The binder covered a largely helical face of pEK499-p136, a HEPN domain-containing protein from Bacteroidota. This surface mixed leucines and aromatic rings with polar and charged side chains, and was bordered by loops.

Target sequence: MGIENGRYDIELIKRTKKLIETYDGVFNLTLLMNSVLSLIVLPQQHNSRIRKLAFMNQNLDEIPEINFVINSPHFQFDPRNFNYDLKNLLNRIRNGISHQRIEAISEDNKWKGIVIEDYDRNNNLGLHLELTTSQVRNLAFYIAEKYLEEVGELEANAKPTYDF

Starting binder, a 79-residue minibinder: HPSFAEQVFRFLGLQLVTEAYERGVISESLFERLKKKIKSADAIIYFDFALELIQKGGELTPEDAEKEYEKFEKILEKQ

In silico complex, binder last:
Amino acid sequence: MGIENGRYDIELIKRTKKLIETYDGVFNLTLLMNSVLSLIVLPQQHNSRIRKLAFMNQNLDEIPEINFVINSPHFQFDPRNFNYDLKNLLNRIRNGISHQRIEAISEDNKWKGIVIEDYDRNNNLGLHLELTTSQVRNLAFYIAEKYLEEVGELEANAKPTYDF
Amino acid sequence: HPSFAEQVFRFLGLQLVTEAYERGVISESLFERLKKKIKSADAIIYFDFALELIQKGGELTPEDAEKEYEKFEKILEKQ
């Protein structure tokens, strides 16, 4: 068993991706969701609190890998005085999670996805994001791969898309 | 002071080990040992062990898990 010495952020992302990829539906869905959300929150926190990441400054219209989010009729994102970029989208997602504005979507007694919402201080909607379980995973994996590519030791060349 | 990434890693690791215990895959004794390891400098490698145990789970008994832990510890001693 090889042990990678190094940065906890890189190791967390690698192991958390592996946990999600090997999830067999027997695990607690809370563990799965916490794992997926960690892949989004950790890069957002790094960009916010440690060092700016260039991939976060990408304009959302110029990221074809997340078109399933941006072009969804369920997607509403108001950047207000900020740029229409990945950084500000992830800030809104993190805020929605922190304020417990994340809810499950269920149909016919089956878990289908999540809704995340974020509001400004005047209670105006800033983000409405509705994703299936596979879509939230694909978003998280895109962000994780870009993080590893920019910060770390690995090329972002594995781009599996998984339907659940 | 642990970094944010370390805090998240330990949180997920503790959830993973707790899941193994709640499923009856590991004994209380092994559960307590793994919780300590997840909080230590060896957290990464013990996270990997816990993940592999859950992936192989199914009908794994606490005795089987203890044998896997002994094998794992012997591999670490050779390093």

The binder's first helix lay across target Tyr8, Leu12, Leu31 and Asn34, while its third helix met target Arg15, Leu19 and Thr22. Every edit was made in the binder, and each mutant was built on and compared with the running best. All structures and effects described here came from computation, and none was measured by experiment.

The first mutant carried Arg23Trp, in the first helix, where the arginine had only grazed target Val26. The edit was computed to be unfavorable. The mutant could not be placed on the target with confidence, so its contacts were unknown. A rigid, bulky indole may have suited this edge of the site less well than a flexible, charged chain.

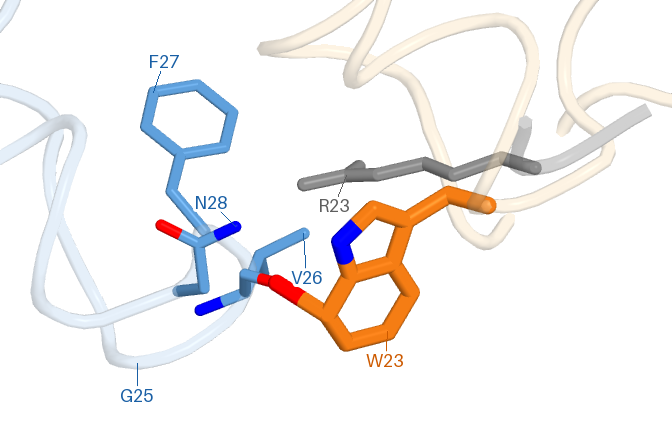
Arg23Trp is shown near target Gly25, Val26, Phe27 and Asn28, with the old side chain gray, the new one orange and target residues blue. These views use one predicted model apiece and draw its polar contacts as dashes; the description keeps to bonds found in a majority of the models.

Val17Leu enlarged a first-helix residue that had no consistent contact with the target. The calculation was essentially indifferent, and the running best stayed as it was. Leucine made no lasting contact either, so its extra carbon apparently had nothing to bind.

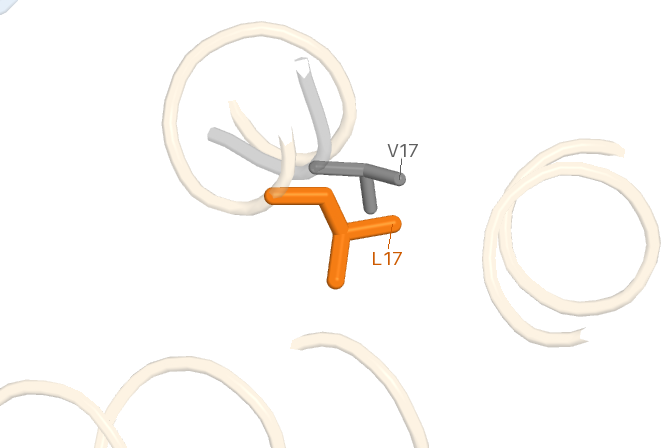
Val17Leu is shown, with no target residue near enough to be drawn.

Phe9Leu and Ile45Val were made together. Phe9, in the first helix, had rested against target Tyr8, Leu12 and Arg15, whereas Ile45, in the third, had no regular partner. This mutant outperformed the starting design in silico and became the running best. Leu9 kept Tyr8 and Leu12 but let go of Arg15, and Val45 brushed target Met1. A smaller hydrophobic residue may have fitted more comfortably at position 9, although neither edit was tested alone.

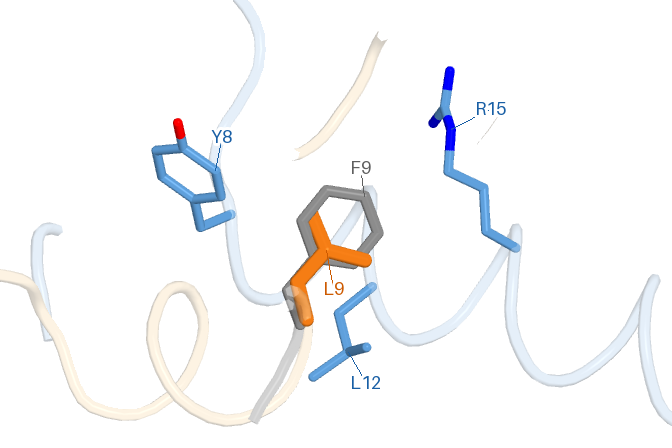
Phe9Leu is shown with target Tyr8, Leu12 and Arg15.

The next mutant combined Leu12Gln with Asp42Asn. Binder Leu12 had lain against target Asn34 and Ser35, and Asp42, in a loop, against target Gly2. The pair was predicted to destabilize the complex. Gln12 formed hydrogen bonds to target Thr16 and Ser35, but Asn42 had no stable contact, and binder Gln15 lost its hydrogen bond to target Asn34. The losses may have outweighed the gains, but the comparison could not say which edit was responsible.

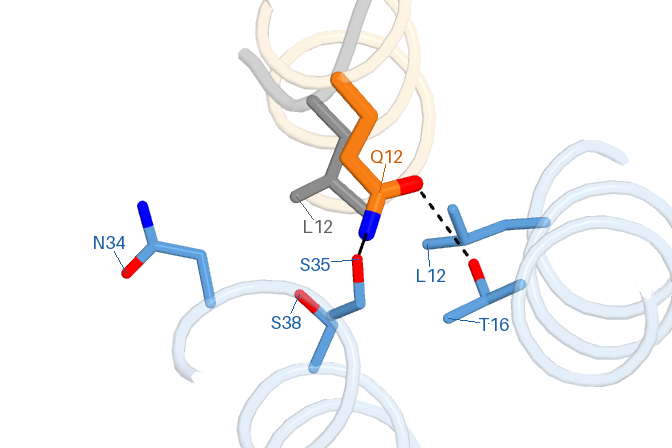
Leu12Gln is shown with target Leu12, Thr16, Asn34, Ser35 and Ser38.

Leu16Ile and Arg23Glu both altered the first helix. In the running best, Leu16 touched target Leu19 and Leu31, and Arg23 donated a hydrogen bond to the backbone of target Val26. The resulting mutant was expected to be a weaker binder. Ile16 reached only Leu31, and Glu23 leaned on target Phe27. A carboxylate cannot donate a hydrogen bond as arginine does, and isoleucine branches closer to the backbone than leucine, so either edit could have contributed.

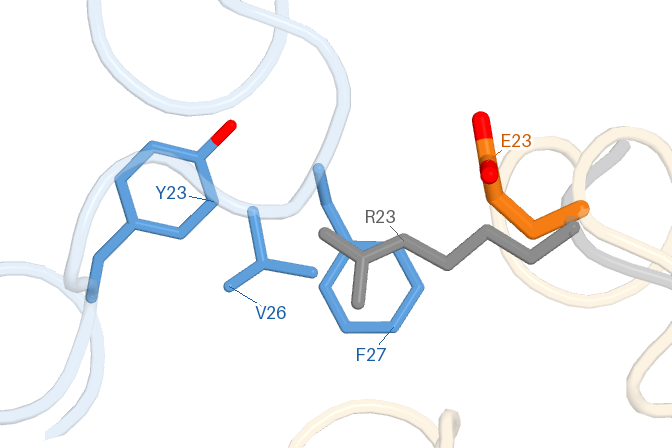
Arg23Glu is shown with target Tyr23, Val26 and Phe27.

In the third helix, Ala43Ser was paired with Phe47Leu. Ala43 had made slight contact with target Tyr8, and Phe47 had lain against target Arg15. The calculation strongly disfavored this mutant and yielded no reliable bound structure. An aromatic face can pack against an arginine in a way that leucine cannot, which offered one explanation, though serine's lower helix propensity might also have mattered.

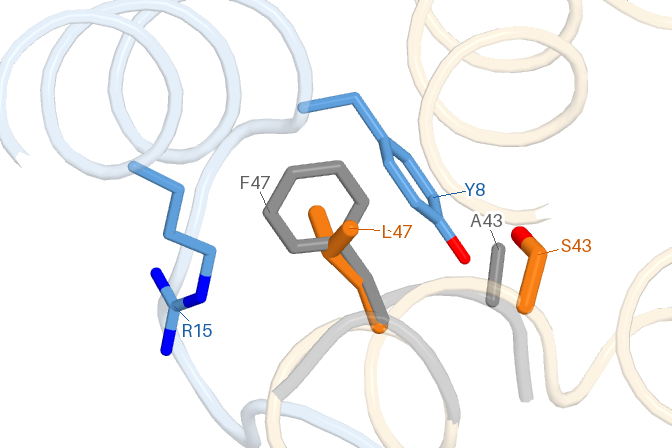
Phe47Leu and Ala43Ser are shown near target Tyr8 and Arg15, with the mutant laid onto the earlier design's pose.

Ala5Met lengthened a first-helix side chain that sat against target Tyr8 and Asp9. This single edit was computed to be highly unfavorable, and no trustworthy binding arrangement emerged. The helix probably approached the target so closely here that a methyl group fitted and a methionine did not.

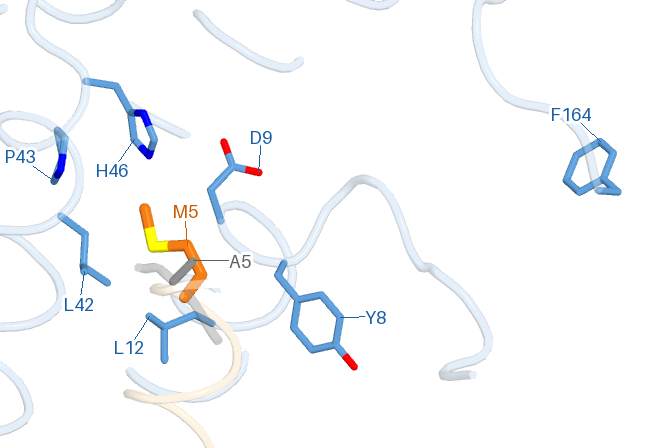
Ala5Met is shown among target residues including Tyr8, Asp9, Leu12 and Leu42.

Ser3Pro, Arg23Met and Asp42Asn were then combined. Ser3, in the loop before the first helix, had touched target Phe164, Arg23 had bonded to the backbone of target Val26, and Asp42 had touched target Gly2. The mutant underperformed the running best in silico. Pro3 and Asn42 had no persistent partners, and Met23 settled against target Phe27. That nonpolar contact seemingly did not make up for what was lost, but the cost could not be divided among the edits.

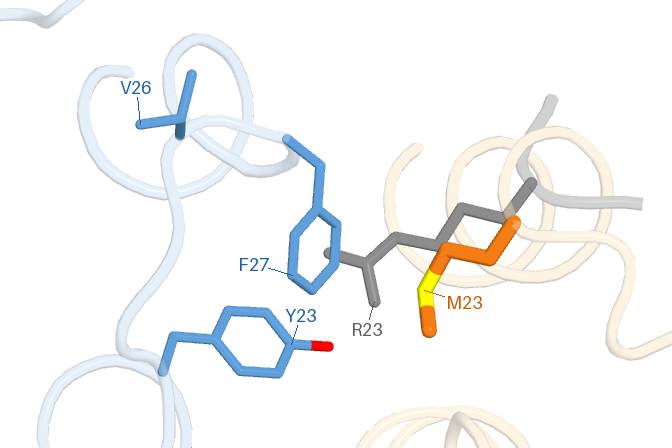
Arg23Met is shown with target Tyr23, Val26 and Phe27.

Asp48Glu added a methylene group to the third-helix residue that lay against target Arg15 and formed a salt bridge with it. The edit was predicted to destabilize the complex severely, leaving the binder's position uncertain. Since the charge was unchanged, the likely cause was geometry: the short aspartate may have held its carboxylate at just the distance the arginine required.

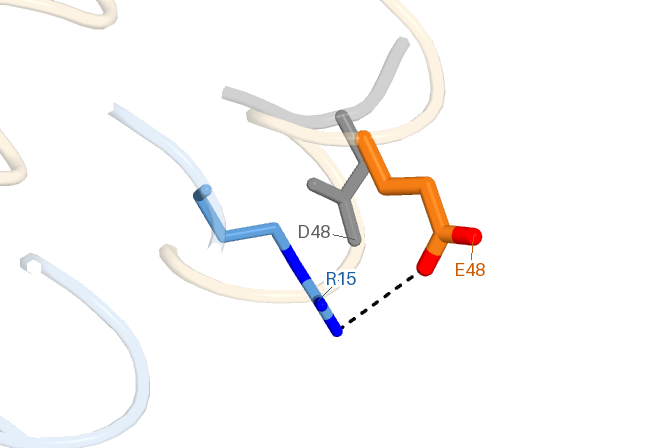
Asp48Glu is shown with target Arg15.

One turn farther along that helix, Leu51Phe replaced a residue that had touched target Leu19. The calculation favored this edit, and it was carried forward. Phe51 kept Leu19 and also reached target Lys18 and Phe27, although binder Ile44 lost contact with target Arg15. The broader ring probably covered more of this nonpolar patch, including the hydrocarbon portion of the lysine.

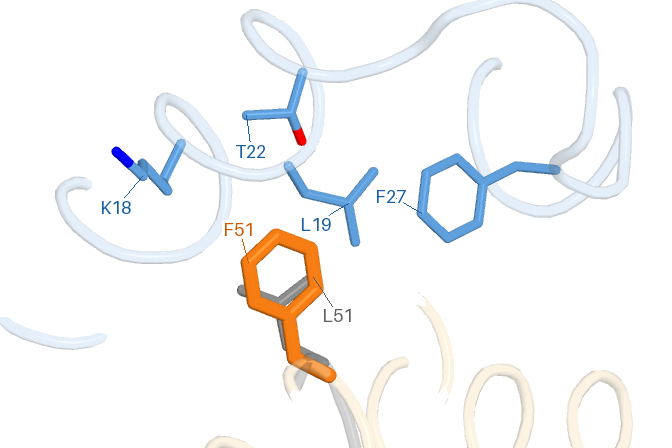
Leu51Phe is shown with target Lys18, Leu19, Thr22 and Phe27.

Glu19Lys and Arg23Ala changed the part of the first helix that faced a target loop. Glu19 had lain against target Phe27 and Asn28, and Arg23 had both touched target Val26 and bonded to its backbone. Together the edits were computed to be unfavorable. Lys19 only skimmed Asn28, and Ala23 made no sustained contact. A looser hold on the loop was the probable cause, with the share of each edit unresolved.

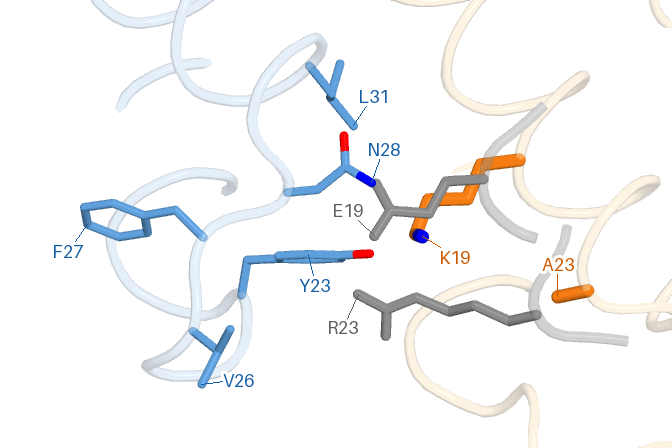
Glu19Lys and Arg23Ala are shown with target Tyr23, Val26, Phe27, Asn28 and Leu31.

Leu12Gln was next made by itself, again replacing the leucine that lay against target Asn34 and Ser35. This mutant was expected to be a stronger binder and became the running best. Gln12 hydrogen-bonded to target Thr16 and Ser35 and touched target Leu31, while binder Phe4 and Val8 gained contact with target Ser38. The hydrogen bonds from binder Gln15 to target Asn34 and from binder Arg23 to target Val26 were lost.

An amide probably suited the target's hydroxyl groups better than a leucine, which could not bond to them. The contrast with the earlier pairing cast suspicion on Asp42Asn, although the binder had also acquired Phe51 in the meantime.

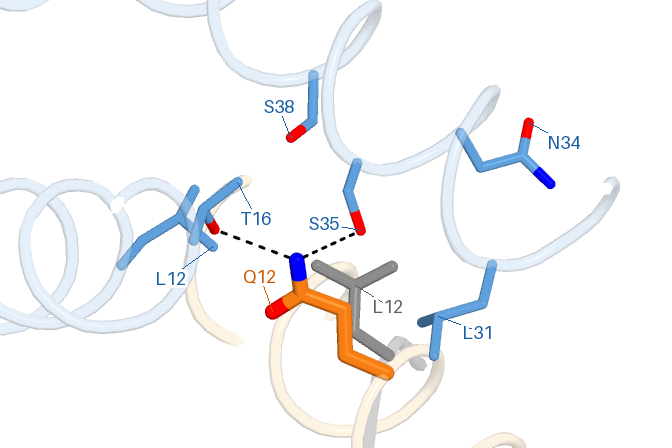
Leu12Gln is shown with target Leu12, Thr16, Leu31, Asn34, Ser35 and Ser38.

Phe11Ile was combined with Asp42Gln. Phe11, in the first helix, had rested on target Asn34, while Asp42 by this stage had no consistent partner. The mutant underperformed by a wide margin in silico, and its binding mode could not be established. Isoleucine may have failed to fill the space left by the flat ring, but an effect of the loop edit could not be excluded.

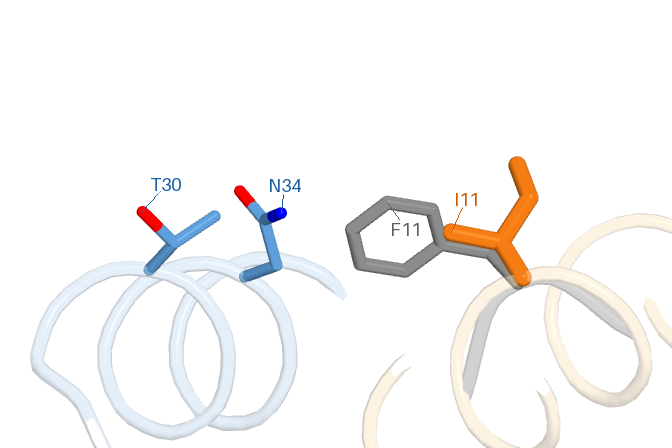
Phe11Ile is shown with target Thr30 and Asn34.

The following mutant carried Gln15Glu, Ile44Val and Val45Ile, the last restoring the original residue. Gln15 had touched target Leu31, Ile44 had touched target Tyr8 and Glu11, and Val45 had no regular contact. The combination was predicted to stabilize the complex, and all three edits were kept.

Glu15 retained Leu31 and formed a hydrogen bond to target Asn28. Val44 added target Arg15 to its partners, and Ile45 reached target Thr161. Elsewhere, binder Phe11 gained target Leu31, and binder Asp42 bonded to target Tyr8. A smaller residue gaining a contact suggested that the binder had settled slightly differently, but no single edit could be credited.

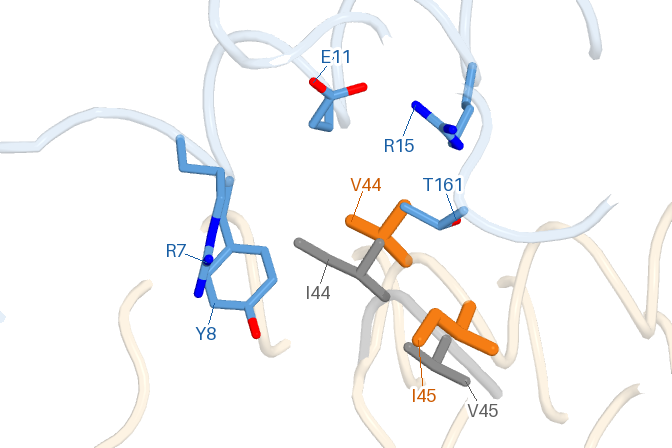
Ile44Val and Val45Ile are shown with target Arg7, Tyr8, Glu11, Arg15 and Thr161.

Glu68Leu lay in the fourth helix, where the glutamate had hydrogen-bonded to target Tyr162, including through backbone atoms, and touched target Phe164. The edit was computed to be about neutral and was not kept. Leu68 retained only Phe164, but binder Ile45 gained contact with Tyr162 and Phe164, and binder Asp48 bonded to the Tyr162 backbone. The target's tail seemed able to trade one set of contacts for another.

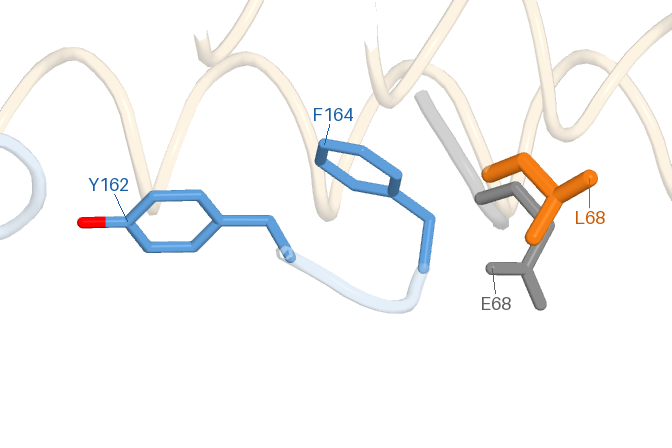
Glu68Leu is shown with target Tyr162 and Phe164.

Phe4Gln, Glu15Leu and Phe47Glu were introduced together. Phe4 had nestled among target Ser38, Val41, Leu42 and Gln45. Glu15 had bonded to target Asn28 and touched target Leu31, and Phe47 had lain against target Arg15. A much weaker binder was expected, and no dependable complex was obtained. The mutant made two aromatic positions polar and removed a hydrogen-bonding group, any of which might have been costly.

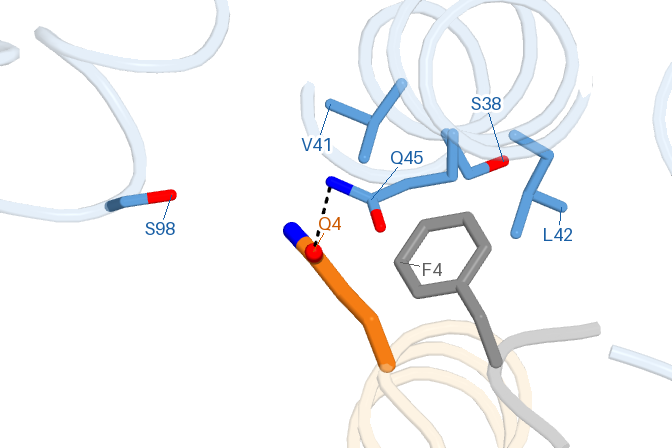
Phe4Gln is shown with target Ser38, Val41, Leu42, Gln45 and Ser98.

Asp48Gln put a neutral amide in place of the carboxylate that paired with target Arg15. It was heavily disfavored by the calculation, which could not settle on a bound arrangement. Glutamine is both uncharged and longer than aspartate. Taken with Asp48Glu, the result suggested that a short reach mattered here, while the separate value of the charge remained untested.

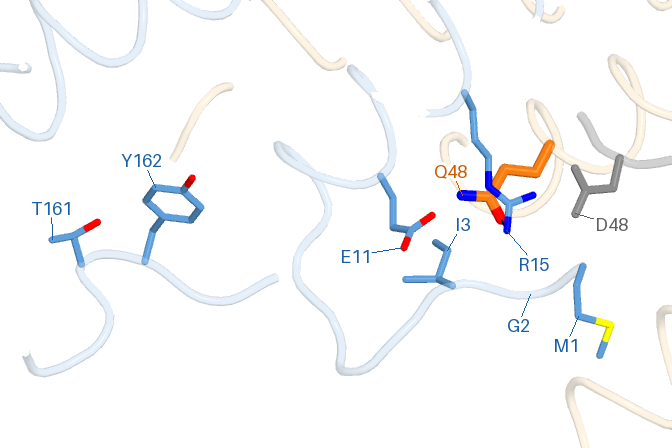
Asp48Gln is shown among target residues including Glu11, Arg15, Thr161 and Tyr162.

Phe47Met exchanged the ring lying against target Arg15 for a flexible, sulfur-containing chain. The edit was predicted to destabilize the complex greatly. Met47 still touched Arg15, but binder Asp42 lost its hydrogen bond to target Tyr8. These modest changes did not fully explain so large an effect. The flat aromatic face probably mattered, in keeping with the mutants that contained leucine or glutamate here.

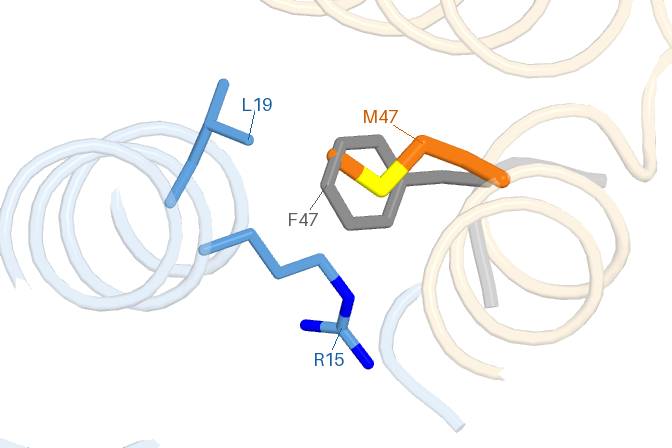
Phe47Met is shown with target Arg15 and Leu19.

The best design overall was therefore the mutant that introduced Gln15Glu, Ile44Val and Val45Ile. It differed from the start by Phe9Leu, Leu12Gln, Gln15Glu, Ile44Val and Leu51Phe. It was expected to be a far stronger binder than the starting design, and its interface was modelled with confidence.

Final binder sequence: HPSFAEQVLRFQGLELVTEAYERGVISESLFERLKKKIKSADAVIYFDFAFELIQKGGELTPEDAEKEYEKFEKILEKQ

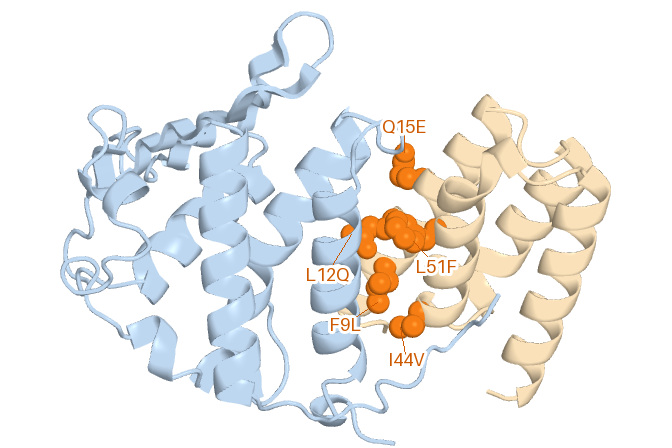
The whole final complex is shown with the target pale blue, the binder pale orange and the side chains that differ from the start as orange spheres.

The predictions favored a binder that met target Arg15 with an aromatic ring at position 47 and a short aspartate at position 48. They also favored a small residue at position 5 against target Tyr8 and Asp9, a glutamine at position 12 bonding to target Thr16 and Ser35, and a phenylalanine at position 51 over target Lys18 and Leu19. Support for Leu9, Glu15 and Val44, and for keeping Phe4, Phe11, Leu16 and Asp42, was less direct because it came from combined edits. Every mutant that replaced Arg23 was disfavored, whereas positions 17 and 68 each accepted leucine with little change. Above all, the calculations argued against adding bulk at position 5, lengthening the side chain at position 48 and removing the ring at position 47.